Reading a nanobody interface on a MarR family regulator

The target is a MarR family transcriptional regulator from a Paracoccaceae bacterium: MTEYNLSNFLPYQVSALAGKLSRELEKRYNLDHHLTVPEWRVLFHLSQSGIIKMNKLLIKVDLHKSRVSRACKRLENSGLINRENNPADKRETFLSLTGEGKKLMSELKPIAVQYNEKLIQLLGSEGPAFTKGLKVLLESEEP

The binder starts as this nanobody: EVQLVESGGGLVQAGGSLRLSCVASGITLEDHTIAWYRQPPGNERDWVATILESLTAYADSVKGRFTVSRDNAKNTLYLQMNSLEPEDTATYYCWDYDDDIWGQGTLVTVSS

Here is the predicted structure of the unmutated complex.
Amino acid sequence: MTEYNLSNFLPYQVSALAGKLSRELEKRYNLDHHLTVPEWRVLFHLSQSGIIKMNKLLIKVDLHKSRVSRACKRLENSGLINRENNPADKRETFLSLTGEGKKLMSELKPIAVQYNEKLIQLLGSEGPAFTKGLKVLLESEEP
Amino acid sequence: EVQLVESGGGLVQAGGSLRLSCVASGITLEDHTIAWYRQPPGNERDWVATILESLTAYADSVKGRFTVSRDNAKNTLYLQMNSLEPEDTATYYCWDYDDDIWGQGTLVTVSS
Repeated sequence: MTEYNLSNFLPYQVSALAGKLSRELEKRYNLDHHLTVPEWRVLFHLSQSGIIKMNKLLIKVDLHKSRVSRACKRLENSGLINRENNPADKRETFLSLTGEGKKLMSELKPIAVQYNEKLIQLLGSEGPAFTKGLKVLLESEEP
Repeated sequence: EVQLVESGGGLVQAGGSLRLSCVASGITLEDHTIAWYRQPPGNERDWVATILESLTAYADSVKGRFTVSRDNAKNTLYLQMNSLEPEDTATYYCWDYDDDIWGQGTLVTVSS
């Protein structure tokens, strides 16, 4: 029988760490910008994909879909993303960055990269093992 | 298992052309968001182009010179690269956004 307490319980530890990292990243990109977490995540996904279906984006962003949907509307109203209907199915929409959205992401990407490098430096020699462990759990079908 | 295999890279003179291919297995490319990326020597991977159904998008640096297309019968993605410049030198990858799967890459070297 394996004993555990809350401080050594992986689901709790991972959840607490995710919250801590997310809040710290948010502070960094909001020094010069005013983005919510859902808005940041939408922009990040679009900068990587170029174009994506709304229903796919809602799955990929790990937040409640009503928050993601409202973030997309705010970003569209701010001129940072484009929304186009699928000609073959008008209930489907495609999302992409505008020119202003691409410009904003060119400013945000260095912030994200720099923070990630800080985390890698903080982990030091434990970094490769930590990253490998994360990958094992993330790729497991039923963790 | 999902696999993406790029090919078609090589050495080419500035102003020349190359056509890259990305052959997929384990998925139907038409149903996925698939992108071309490139990684210049010593730099990070940069987005190049995406095809999603009938829609295409391009990075500003390649627009008008590169064309992404898909052959659904061959389950193959193409990148036609024209008017190549030395700054286009990079390892080119295809990326399946849906499954977060990368190919192994194909090297393109553009000499001046």

The site includes the target's helical residues His45, Gln48, Ser49, Lys56, Lys60 and Lys102, a loop from Gly50 to Lys53, and the strand residues Glu84 and Phe94. Numbering runs sequentially along each chain, with no antibody scheme, and every mutation is in the binder. Nothing here was measured: all structures and outcomes are computed predictions.

What happens when Leu55→Glu in CDR2 joins Tyr97→Trp, Asp98→Tyr and Asp99→Thr in CDR3?

Result: The variant ranks far lower than the start, with no reliable pose. Leu55 had rested on target Phe94, Tyr97 had hydrogen-bonded to target His45 and Lys60, and Asp98 had formed a salt bridge with target Lys56. Any of these losses could matter.

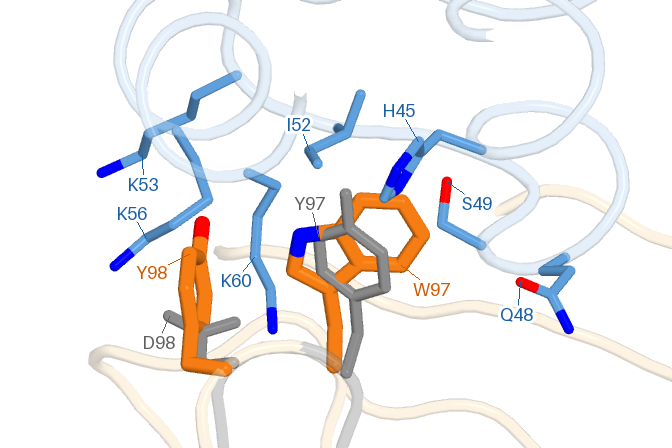
Tyr97→Trp and Asp98→Tyr overlaid on the earlier pose near target His45, Lys56 and Lys60, with old side chains gray, new ones orange and target residues blue. Here and below, any dashes link polar atoms that lie close in one sampled model; only those that persist from model to model count as bonds in the text.

What does Leu55→Arg do alone?

Result: The modelled interface improves, making this the best design so far. Arginine keeps the contact with target Phe94, adds packing on Ile51 and forms a salt bridge with Glu84. Its long chain and charged tip plausibly suit a greasy patch bordered by an acid.

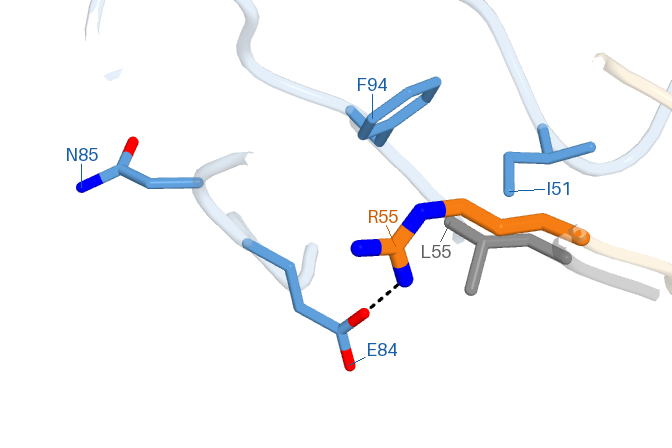
Leu55→Arg with target Ile51, Glu84 and Phe94.

How does the design respond to Leu52→Gly, Arg55→Lys and Ala57→Thr in CDR2, plus Asp98→Tyr?

Result: It ranks much lower, and its placement becomes uncertain. Leu52 had nestled against target Ile51, Ile52, Lys53 and Phe94. Glycine has no side chain to fill that space, a likely cost, though the other mutations may contribute.

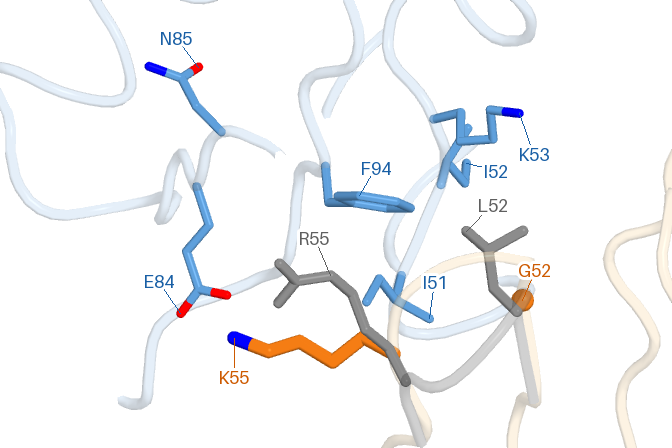
Leu52→Gly and Arg55→Lys overlaid on the earlier pose near target Ile51, Lys53 and Phe94.

Does Tyr58→Leu in CDR2 make a difference?

Result: The ranking is essentially unchanged, and Tyr58 stays. Neither side chain holds a steady contact with the target, which probably explains the indifference.

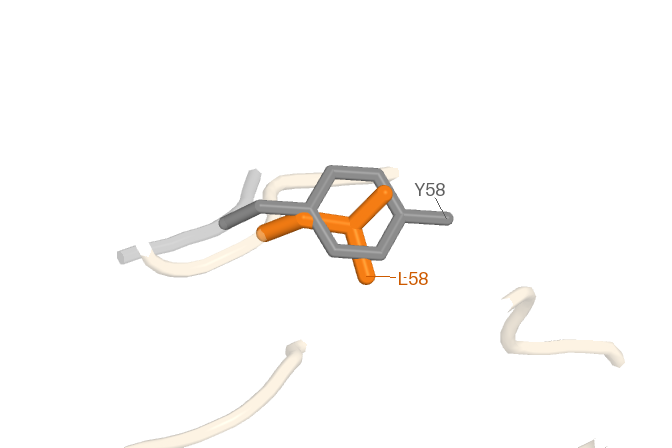
Tyr58→Leu, with no target residue close enough to draw.

What about Glu30→Asp in CDR1 with Trp95→Ser in CDR3?

Result: The pair ranks higher and is carried forward. Position 30 makes no steady contact either way. Trp95 had leaned on target Gln48; serine does not, but the binder's Tyr37 and Tyr97 now do. Removing the bulky ring may let them settle closer, although Asp98 loses its salt bridge and neither mutation is tested alone.

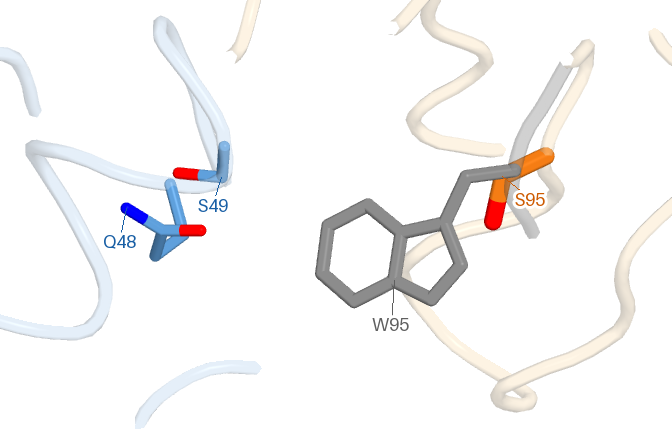
Trp95→Ser with target Gln48 and Ser49.

Where do Thr33→Arg in CDR1, Ala57→Gly, Tyr97→Arg and Asp100→Asn take the design?

Result: The modelled interface deteriorates sharply, leaving no dependable pose. Thr33 had sat near target Lys53, while Tyr97 and Asp100 lay by target Lys60. Adding arginines and removing an acid near these lysines could cause repulsion, and the tyrosine's packing is forfeited too.

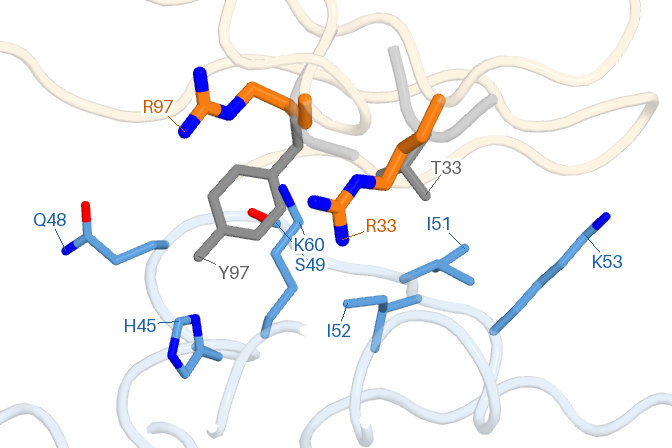
Tyr97→Arg and Thr33→Arg with target His45, Lys53 and Lys60.

How do Leu52→Pro, Thr56→Ile and Tyr58→Leu in CDR2 fare alongside Tyr97→Asn?

Result: They rank far lower, without a trustworthy pose. Thr56 and Tyr58 had only grazed the target, so suspicion falls on Leu52 and Tyr97, both broadly packed against it. Proline constrains the backbone, and asparagine cannot cover the surface an aromatic ring does.

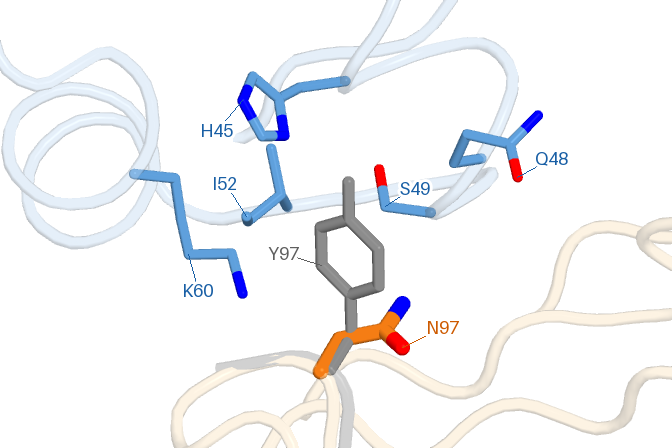
Tyr97→Asn overlaid on the earlier pose near target Gln48, Ser49, Ile52 and Lys60.

What if position 55 goes back, with Arg55→Leu?

Result: The ranking holds about level, and Arg55 remains. Leucine gives up the salt bridge to target Glu84 but packs on Ile51 and Phe94, while the binder's Thr33 gains a hydrogen bond to the target loop. In this background, the salt bridge appears dispensable.

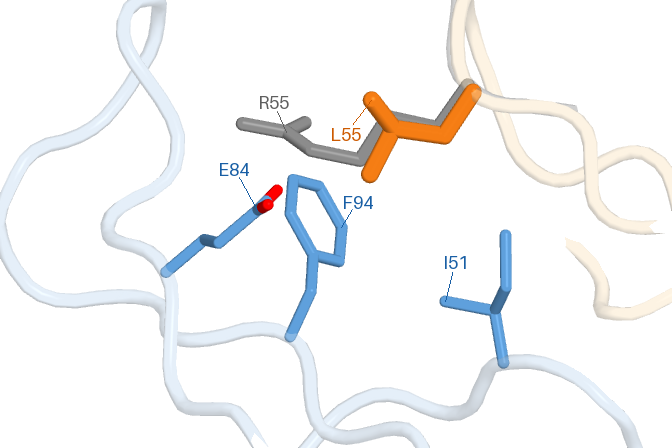
Arg55→Leu with target Ile51, Glu84 and Phe94.

What comes of Thr33→Ser with Ala57→Asp?

Result: There is no clear change in rank, so neither is kept here. Both new residues hydrogen-bond to the backbone of target Ile51, and Asp57 pairs with target Lys102. The binder's Tyr37, Thr50 and Glu53 lose some packing, perhaps cancelling those gains.

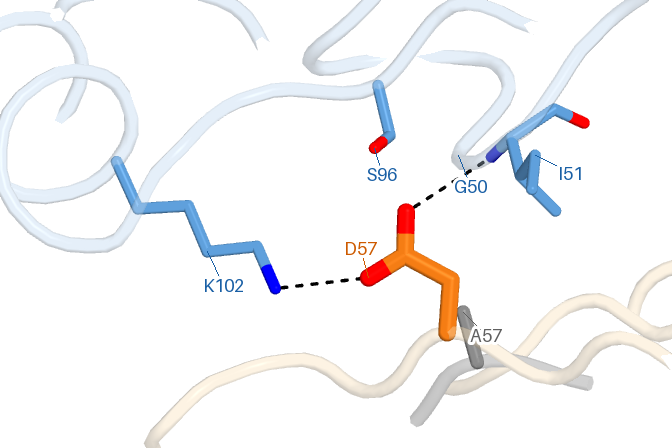
Ala57→Asp with target Gly50, Ile51 and Lys102.

How does Thr33→Ile work with Tyr97→Met?

Result: The modelled interface deteriorates greatly. Ile33 gains packing on target Ile52 and Lys56. Met97 keeps the backbone hydrogen bond to target Lys60, but loses tyrosine's bond to His45 and its packing on Gln48, Ser49, Ile52 and Lys60. A flexible chain seems a poor substitute for the ring, though Ile33 may share responsibility.

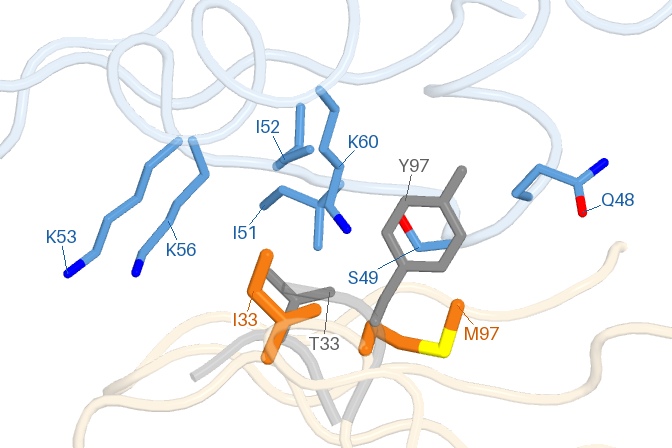
Tyr97→Met and Thr33→Ile with target Gln48, Ile52, Lys56 and Lys60.

What follows from Glu53→Lys in CDR2 together with Arg55→Leu?

Result: This variant ranks lower. The binder's Glu53 had formed a salt bridge with the target's Lys53 and packed on Phe94. Lysine there only brushes target Asn86 and Phe94, while Leu55 gives up the bridge to Glu84. Since Arg55→Leu alone was neutral, the charge reversal is the likely cause, despite the acidic target Glu92 nearby.

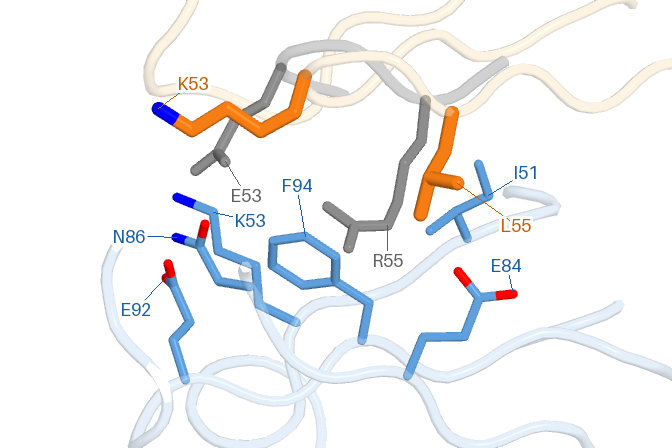
Arg55→Leu and Glu53→Lys with target Lys53, Glu84, Glu92 and Phe94.

What is the effect of Asp31→Trp in CDR1, Glu53→Asp, Tyr97→Ser and Asp99→Trp?

Result: The design ranks much lower, and no convincing pose emerges. The tryptophans replace residues with little or no target contact. Serine removes the packed ring at 97, and the shorter acid at 53 may struggle to reach target Lys53. These effects cannot be separated.

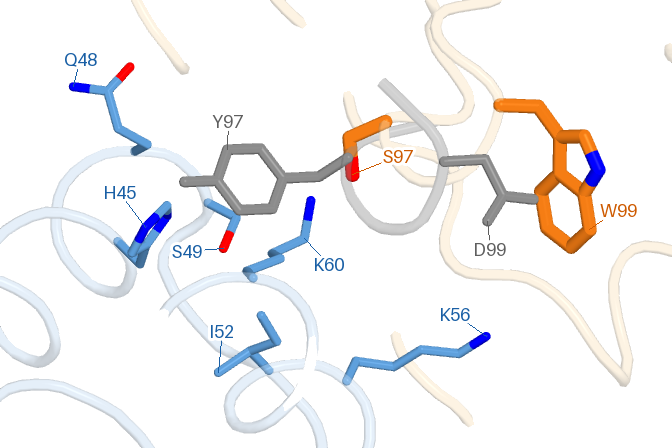
Tyr97→Ser and Asp99→Trp with target His45, Lys56 and Lys60.

How do Thr56→Arg, Tyr97→Leu, Asp99→Val and Asp100→Glu compare?

Result: The modelled interface deteriorates. Arg56 and Val99 find no steady partner, while Glu100 reaches target Lys60 for a salt bridge. Leu97 merely skims target Ser49 and Lys60, suggesting that the new charge pair cannot make up for the tyrosine's packing.

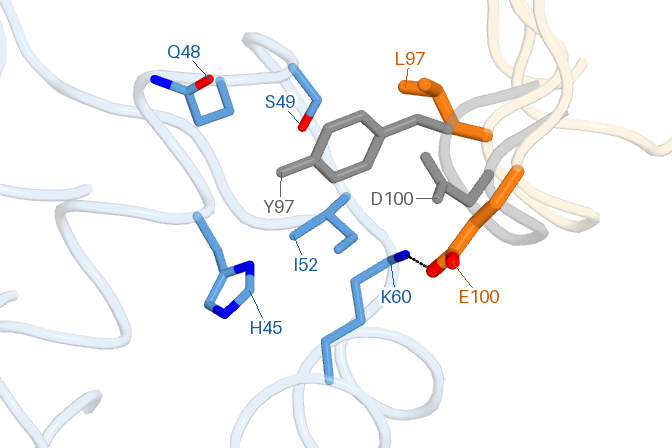
Tyr97→Leu and Asp100→Glu with target His45, Ser49 and Lys60.

What happens with Thr33→Ser plus Thr50→Leu, Glu53→Asp and Arg55→Ser in CDR2?

Result: The combination ranks far lower and cannot be placed reliably. Thr50 had hydrogen-bonded to the backbone of target Ser49, which leucine's side chain cannot do. Shortening residues 53 and 55 may also withdraw them from target Phe94 and their charged partners.

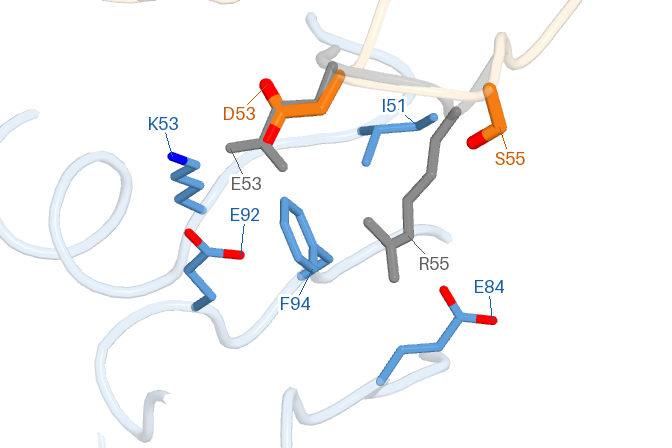
Arg55→Ser and Glu53→Asp overlaid on the earlier pose near target Lys53, Glu84 and Phe94.

What do Thr33→Ser, Arg55→Lys, Thr56→Ile and Ala57→Asp do together?

Result: They rank higher and become the best design so far. Ser33 and Asp57 again bond to the backbone of target Ile51, and Asp57 pairs with Lys102. Lys55 retains the bridge to target Glu84 and packs on both Ile51 and Phe94, while Ile56 has no steady contact. The mutations at 33 and 57 were neutral as a pair, so the gain seems to need Lys55, Ile56 or both.

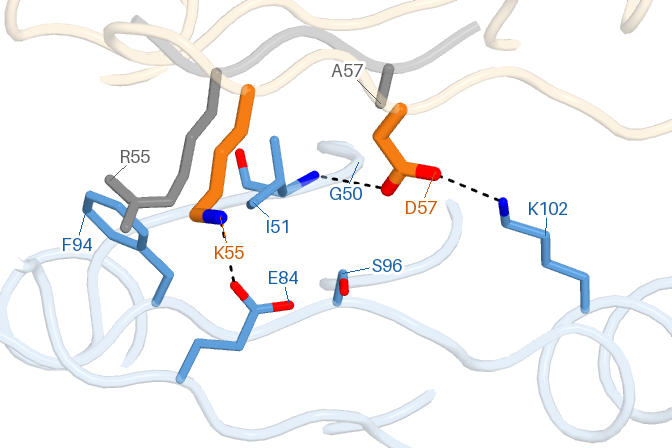
Arg55→Lys and Ala57→Asp with target Ile51, Glu84, Phe94 and Lys102.

What does Asp57→Tyr do by itself?

Result: The modelled interface deteriorates markedly. Tyrosine packs on target Ile51 and hydrogen-bonds to Glu84, but loses the bond to the Ile51 backbone and the bridge to Lys102. Ser33 loses its backbone bond as well. Alanine was tolerated here earlier, so the ring's bulk may matter along with the lost polar contacts.

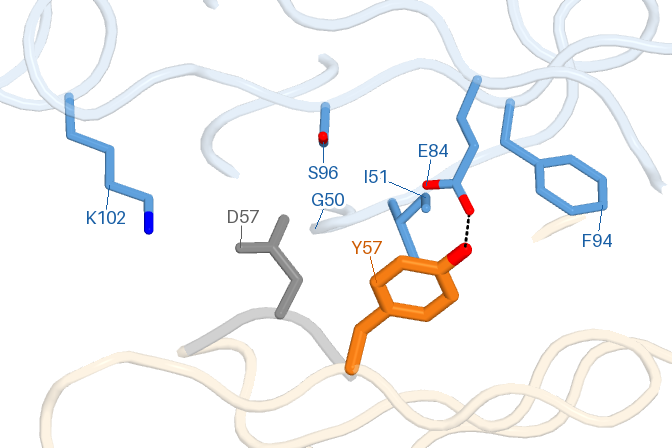
Asp57→Tyr with target Ile51, Glu84 and Lys102.

How does the design take Asp31→Lys, Ser33→Asn, Thr50→Ser and Asp57→Leu?

Result: It ranks much lower. Lys31 makes no steady contact, and Asn33 preserves the bond to target Ile51. Ser50 loses threonine's packing and its bond to target Ser49, while Leu57 keeps only its packing on Ile51. A looser hold on this stretch of backbone is a plausible cause.

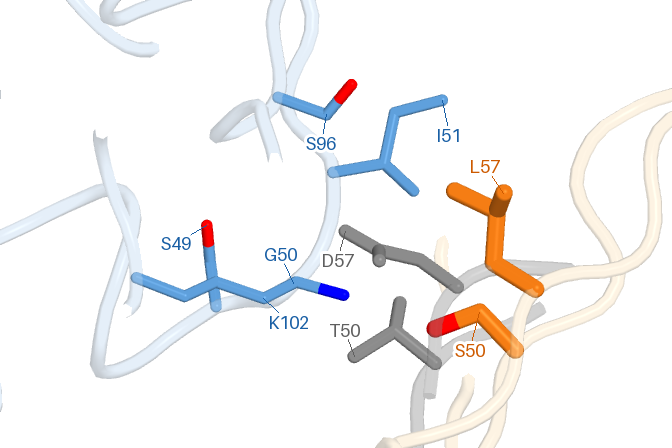
Asp57→Leu and Thr50→Ser with target Ser49, Ile51 and Lys102.

The best design overall carries Glu30→Asp, Thr33→Ser, Leu55→Lys, Thr56→Ile, Ala57→Asp and Trp95→Ser. It ranks far higher than the start, with a confidently predicted interface.

Its sequence is: EVQLVESGGGLVQAGGSLRLSCVASGITLDDHSIAWYRQPPGNERDWVATILESKIDYADSVKGRFTVSRDNAKNTLYLQMNSLEPEDTATYYCSDYDDDIWGQGTLVTVSS

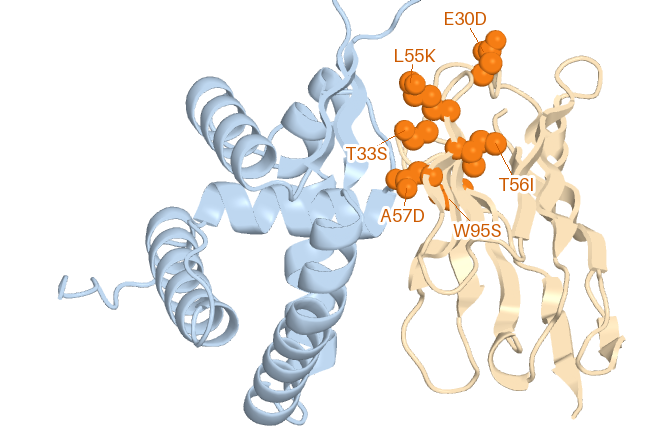
The final complex, target pale blue and binder pale orange, with side chains that differ from the start as orange spheres.

The predictions favor a binder that grips the target's backbone from Gln48 to Ile51. Framework Tyr37 bonds to target Gln48 and Trp47 packs alongside, while compact polar side chains, Ser33, Thr50 and Asp57, bond to the backbone of target Ser49 and Ile51.

They also favor hydrophobic Leu52 against target Ile51, Ile52 and Phe94, and aromatic Tyr97 across target Gln48, Ser49, Ile52 and Lys60. Every variant replacing either ranks lower, though always with other mutations present. A small residue at 95 may leave useful room.

Around this core, the preferred charges complement the target: Glu53 for its Lys53, Asp57 for its Lys102, and a long basic residue at 55 that lies over its Phe94 and reaches Glu84, although leucine can also serve. The predictions argue against bulk at 57, a positive charge at 53, and trading the packing of Leu52 or Tyr97 for contacts at the rim.